# Nanobody substitutions at a helical site on acylphosphatase

An arginine stands out at this site on acylphosphatase from Secundilactobacillus paracollinoides. It sits on a helix, and the starting nanobody surrounds it with phenylalanines, an isoleucine and an aspartate.

Target sequence: MASQLISVVGRVQGVGFRWSTKRMADELNVTGWVKNERDGTVSVLAQADSETLATFVAGLKRSPSPYAVVDAVHVKPITAPVWHEFNITN

Starting nanobody: QVKLEESGGGLVQAGGSLRLSCAASGSVSSIAFMGWFRQAPGKEREFVADIIIRYGITYYADSVKGRFTIYRDNYKNTVYLQMNSLKPEDTAVYYCNAILLDTLAGYWGQGTQVTVSS

Predicted structure:
């Protein structure tokens, strides 16, 4: 079980990205949260085993939303409290 | 490096069916997603369907849900797109796409033409 803080850069706000991210997280059993940032990026905390996290990150780069355009994904391993579900936050 | 080879396109009458295939070769063990996009003349490329290779979880554009099915043959690193109840609006070049796990590198096939006549 690992925790990653992920920053998603691109046309990723106002395009269903957070909802689509939650759907993918729930299907992969990834816990944590997703939120829009004031600078136009989307931040994600993701917790799962390392193989699941690698798949989840690839899904973010591919874009879970058909209307989003993902330019870059930046991943930082972190220590965080354990989350038991995946939430959309503000 | 990953190479993608599409096949199965062609001309079909409305209401008909086609099955597209995309075979991956090269460094295939690191593929996370494989799927299909399409581009009609004068339009932007649009997402059609994809599948998470390891888990078999599938995603579809709303315009194709219930008519198209994506599935995989894990043994041969091949994905298929079964296209049923085809409409003239489905006419496009269909491109296979793959995204790798660690590098996040994307690869595209050269495309296969699907033409649906009324």

All structures and binding changes here come from a prediction model and its scoring, with nothing measured at the bench. Numbering is sequential along each chain, not by an antibody scheme.

The arginine is target R62, salt-bridged to binder D50. Each variant is built on and compared with the template, meaning the best design so far. Target residues are always labelled as such, and all others are the binder's.

## Y55F

Y55F in CDR2 scores below the template and is dropped. Y55 lies against target L28 and T55, whereas the variant cannot be placed reliably. Only a hydroxyl is removed, and the contacts don't explain why that matters here.

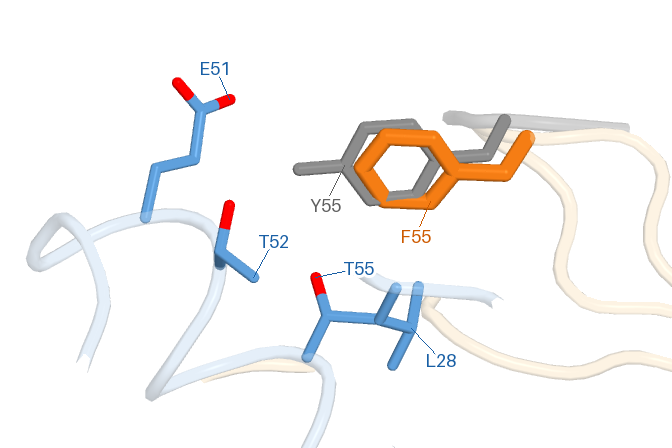
Y55F, with the old side chain in gray, the new one in orange, and target L28, E51, T52 and T55 in blue. Only one of the repeated predictions is pictured each time, with dashes for its possible hydrogen bonds; only those that persist from model to model count as bonds in the text.

## N97Y

N97Y, at the base of CDR3, is predicted to strengthen binding and enters the template. Both side chains only graze target R62. Elsewhere, R54 stops packing against target E51 and Y59 loses its hydrogen bond to target E27, so the contacts leave the gain unexplained.

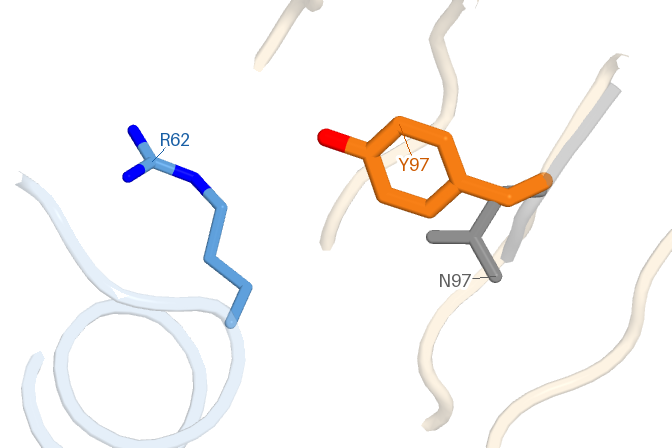
N97Y beside target R62.

## F33W

With F33W in CDR1, predicted affinity decreases sharply. F33 rests on target A58, G59 and R62, and tryptophan yields no dependable pose. Alanine and glycine let a ring approach the helix closely, and the larger indole probably doesn't fit.

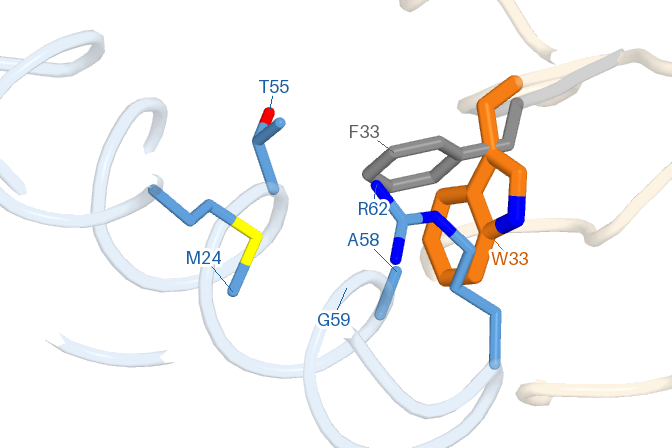
F33W overlaid on the earlier pose, with target A58, G59 and R62.

## F33L

F33L is also far inferior by the score, and its placement is uncertain. Leucine stays hydrophobic but lacks a flat face, which suggests that the patch around target G59 selects for shape.

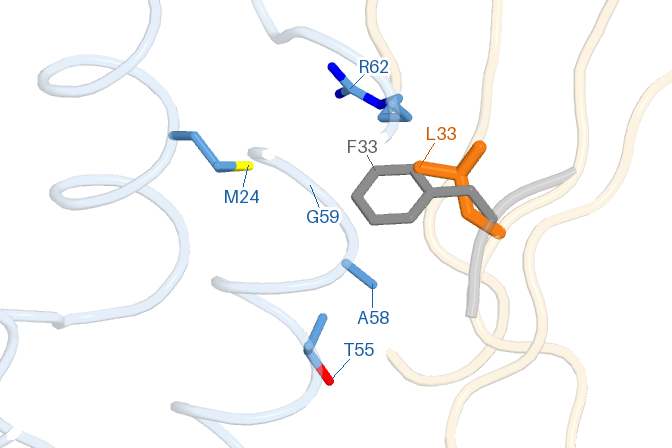
F33L overlaid on the earlier pose, near target A58, G59 and R62.

## Y59H, L101K and G106E

Y59H in CDR2, with L101K and G106E in CDR3, gives a better predicted binder, and all three are kept. H59 hydrogen-bonds to target E27, which Y59 only skims. L101 lies on target A54 and T55, while K101 keeps the alanine contact and forms a salt bridge with target E51. E106 pairs with target K61, where glycine has no steady partner.

R54 also regains its packing on target E51, and I52 eases off target T55. Complementary charges plausibly help, but no single substitution can take the credit.

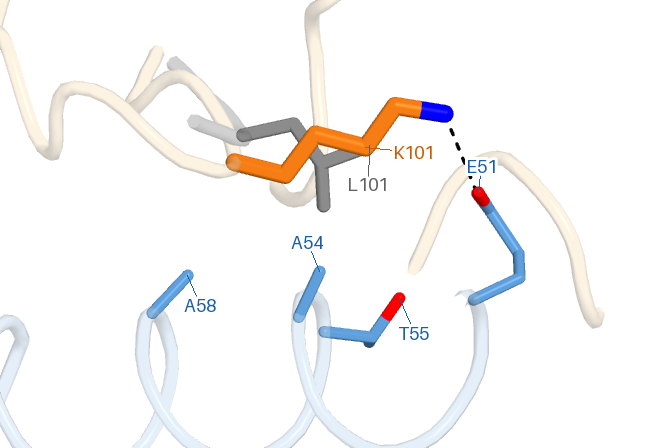
L101K with target E51, A54, T55 and A58.

## Y55R

Y55R is predicted to weaken binding greatly. In this template, Y55 covers target L28 and T55 and hydrogen-bonds to target T52. Arginine gives no trustworthy pose, perhaps because a flexible, charged chain replaces the ring's packing poorly.

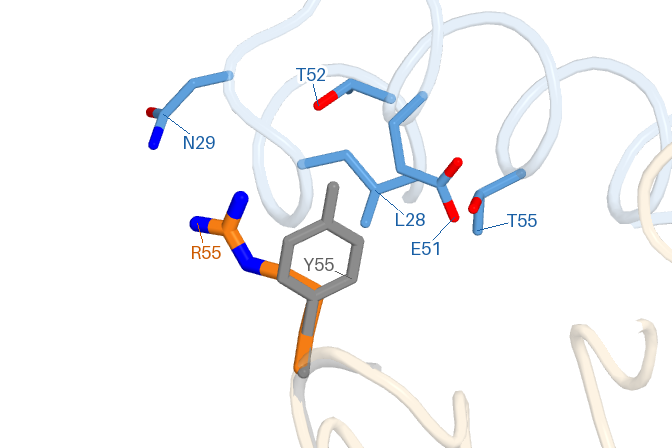
Y55R superimposed on the earlier pose, with target L28, T52 and T55.

## L104N

L104N in CDR3 scores far below the template. Leucine nestles against target V57, A58 and K61, and the variant has no well-defined placement. A shorter, polar amide probably suits this largely nonpolar patch badly.

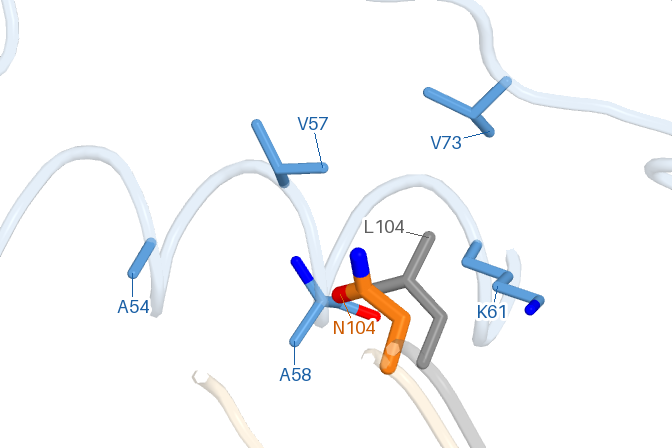
L104N near target V57, A58 and K61.

## D102E

D102E in CDR3 leaves predicted affinity about the same, so the template stands. Aspartate just brushes target A54, and glutamate makes no lasting contact, as expected of a peripheral position. D50 loses its packing on target R62 at no evident cost.

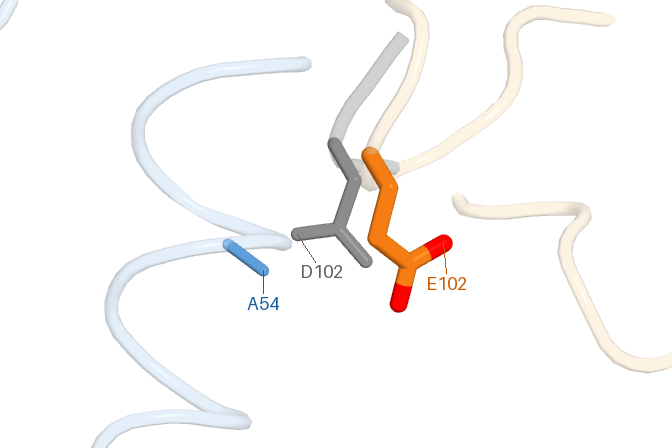
D102E and target A54.

## I99Y

I99Y in CDR3 makes a much poorer predicted binder. Either residue lies against target K61 and R62, but with tyrosine, D50 no longer packs against target R62 and E106 loses its bridge to target K61. The bulkier ring may disturb the arrangement around these basic side chains.

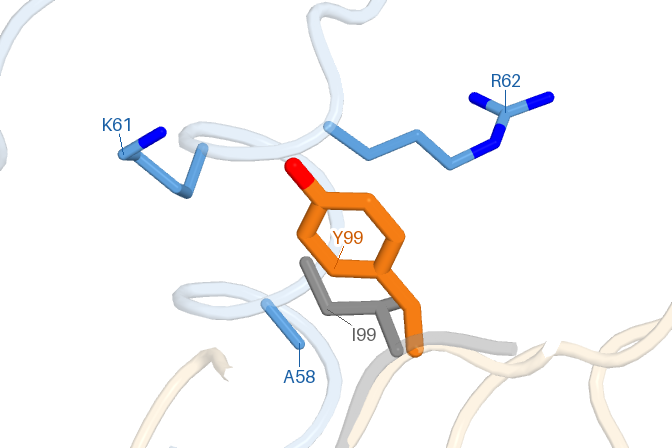
I99Y with target A58, K61 and R62.

## Y55R and L104F

Predicted affinity falls steeply when Y55R is combined with L104F. The original residues cover target L28 and T55 and the patch around target V57, respectively, and the variant cannot be positioned with confidence. Y55R alone already causes a large drop, so this says little about F104.

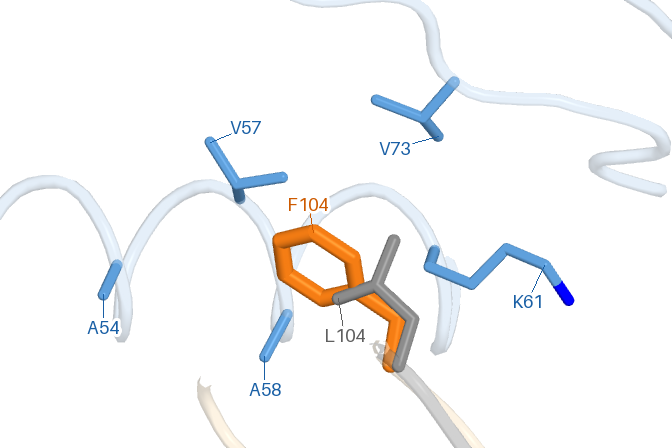
L104F laid onto the earlier pose, with target V57, A58 and K61.

## F33L on the current template

F33L again scores far below the template. No reliable pose replaces the ring's packing on target A58, G59 and R62. The polar contacts added since its first test apparently cannot compensate.

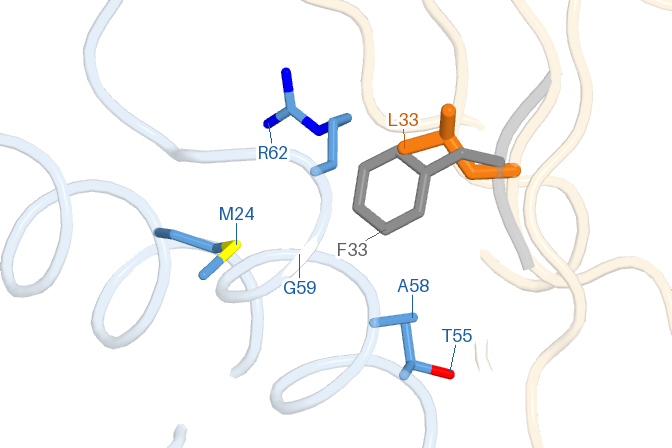
F33L superimposed on the earlier pose, beside target T55, A58, G59 and R62.

## Y97N

The reversion Y97N is superior by the score and is carried forward. Tyrosine by now leans on target R62, and asparagine replaces that packing with a hydrogen bond, although the bridge from E106 to target K61 drops out. An amide oxygen is a natural partner for arginine. Since the opposite substitution wins in the starting design, the preference here seems to depend on the surrounding residues.

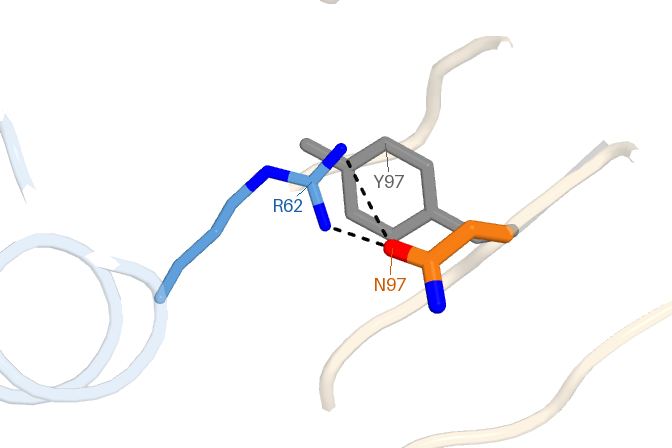
Y97N next to target R62.

## H59Y and L104M

Together, H59Y and L104M are predicted to weaken binding severely. H59 packs against and hydrogen-bonds to target E27, and L104 sits on target V57, A58 and K61. The variant has no credible pose, and either substitution could be responsible.

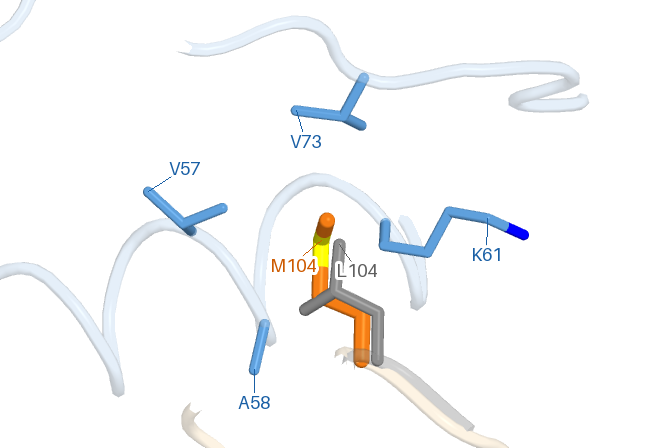
L104M with target V57, A58, K61 and V73.

## Y55F on the current template

This time Y55F scores level with the template, which keeps its tyrosine. Phenylalanine retains the contacts with target L28 and T55 and packs against target T52 in place of the hydrogen bond. Framework F37 also gains contact with target R62. In this background, at least, the ring appears sufficient without the hydroxyl.

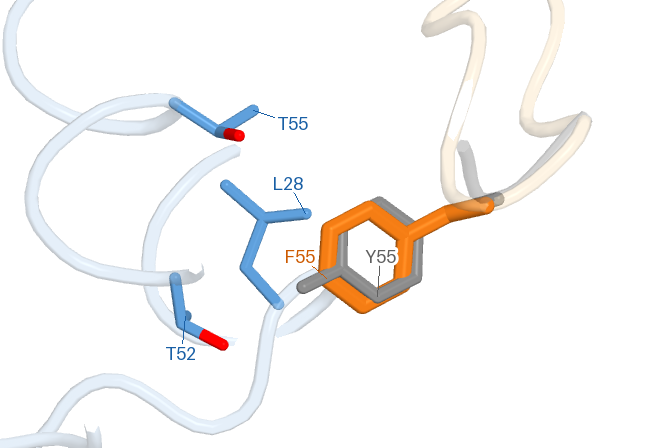
Y55F among target L28, T52 and T55.

## M34L

Predicted binding is essentially unchanged by M34L in CDR1, and it is not adopted. Methionine scarcely reaches target R62 and leucine has no consistent contact, so the position probably contributes little to the interface.

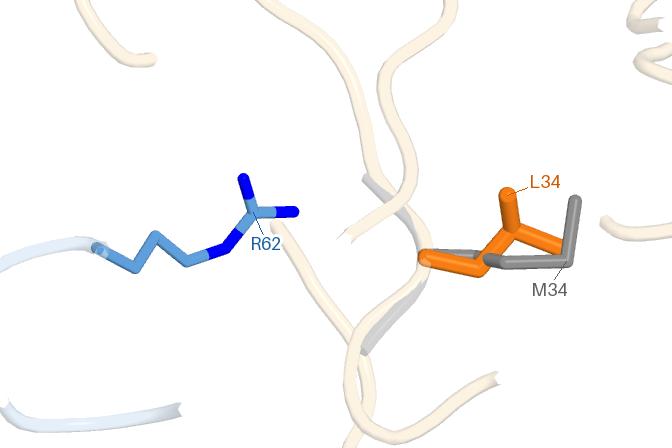
M34L and target R62.

## I52K and Y55S

The CDR2 pair I52K and Y55S is far inferior by the score. I52 lightly touches target E27, L28 and T55, while Y55 packs on the latter two, and the variant has no dependable placement. Losing the ring is a plausible cause, though the lysine's effect cannot be separated from it.

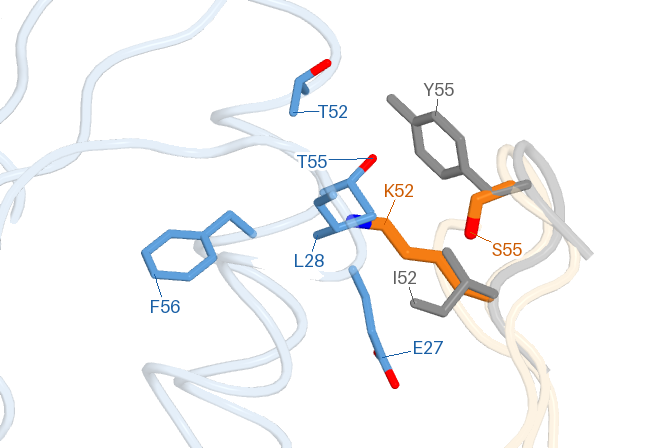
I52K and Y55S overlaid on the earlier pose, with target E27, L28, T52 and T55.

## R54G and L100S

Predicted affinity increases with R54G in CDR2 and L100S in CDR3, and both join the template. Glycine gives up the arginine's packing and salt bridge with target E51, while position 100 only grazes target A58 either way. Meanwhile, A32 settles onto target T55 and I52 onto target L28. Smaller side chains may let the loops sit closer, but neither substitution is tested alone.

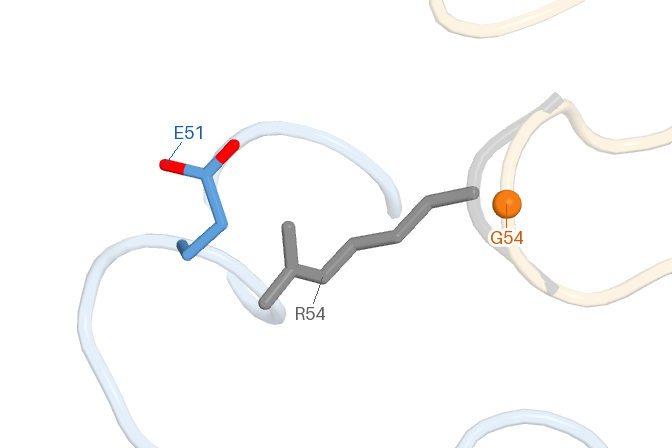
R54G beside target E51.

## F33A, Y55G and N97E

Combining F33A, Y55G and N97E gives a far poorer predicted binder, with no reliable pose. It removes the rings lying on target G59 and L28 and replaces the amide bonded to target R62. Glutamate could in principle pair with that arginine, but its own effect is hidden among the other changes.

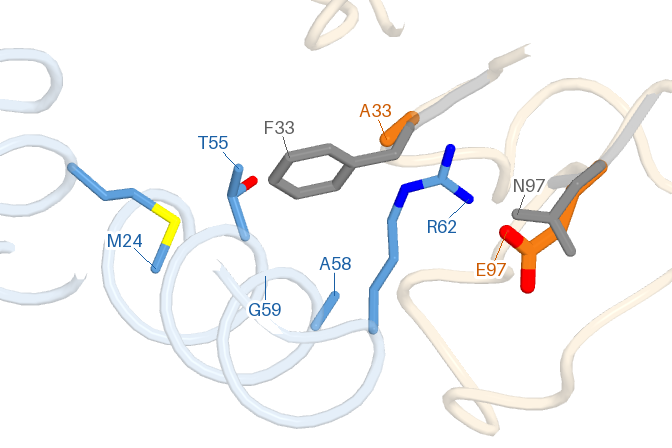
F33A and N97E laid onto the earlier pose, with target T55, A58, G59 and R62.

## The resulting design

The best design is the template obtained with R54G and L100S. It differs from the start by R54G, Y59H, L100S, L101K and G106E, and it scores far above it. Its interface is confidently predicted and again includes the salt bridge from E106 to target K61.

Final sequence: QVKLEESGGGLVQAGGSLRLSCAASGSVSSIAFMGWFRQAPGKEREFVADIIIGYGITHYADSVKGRFTIYRDNYKNTVYLQMNSLKPEDTAVYYCNAISKDTLAEYWGQGTQVTVSS

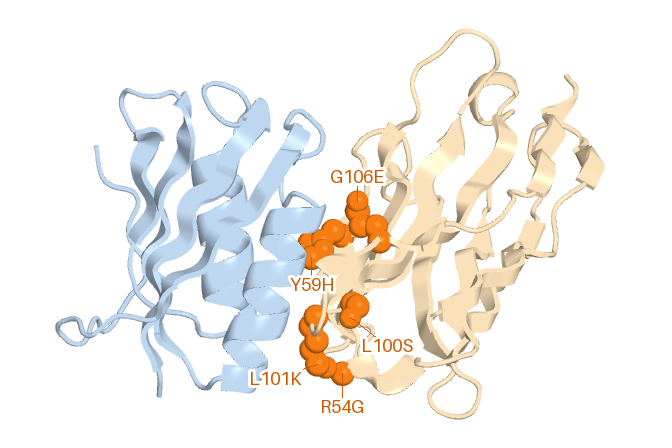
The final complex, with the target in pale blue, the binder in pale orange, and side chains that differ from the start as orange spheres.

## What this target wants

The predictions favor a closely fitted hydrophobic center: phenylalanine at 33 over target A58 and G59, isoleucine at 99 against target K61 and R62, and leucine at 104 on target V57 and A58. They also favor an aromatic ring at 55 on target L28 and T55, with tyrosine the safer choice across backgrounds.

Around that center, the favored design supplies polar partners: D50 and N97 for target R62, H59 for target E27, K101 for target E51, and E106 for target K61. The preference at 97 depends on context, and the last three are supported only as a group, as are the small residues at 54 and 100.

The predictions argue against tryptophan or leucine at 33, removing the ring at 55, tyrosine at 99, and a polar residue such as asparagine at 104.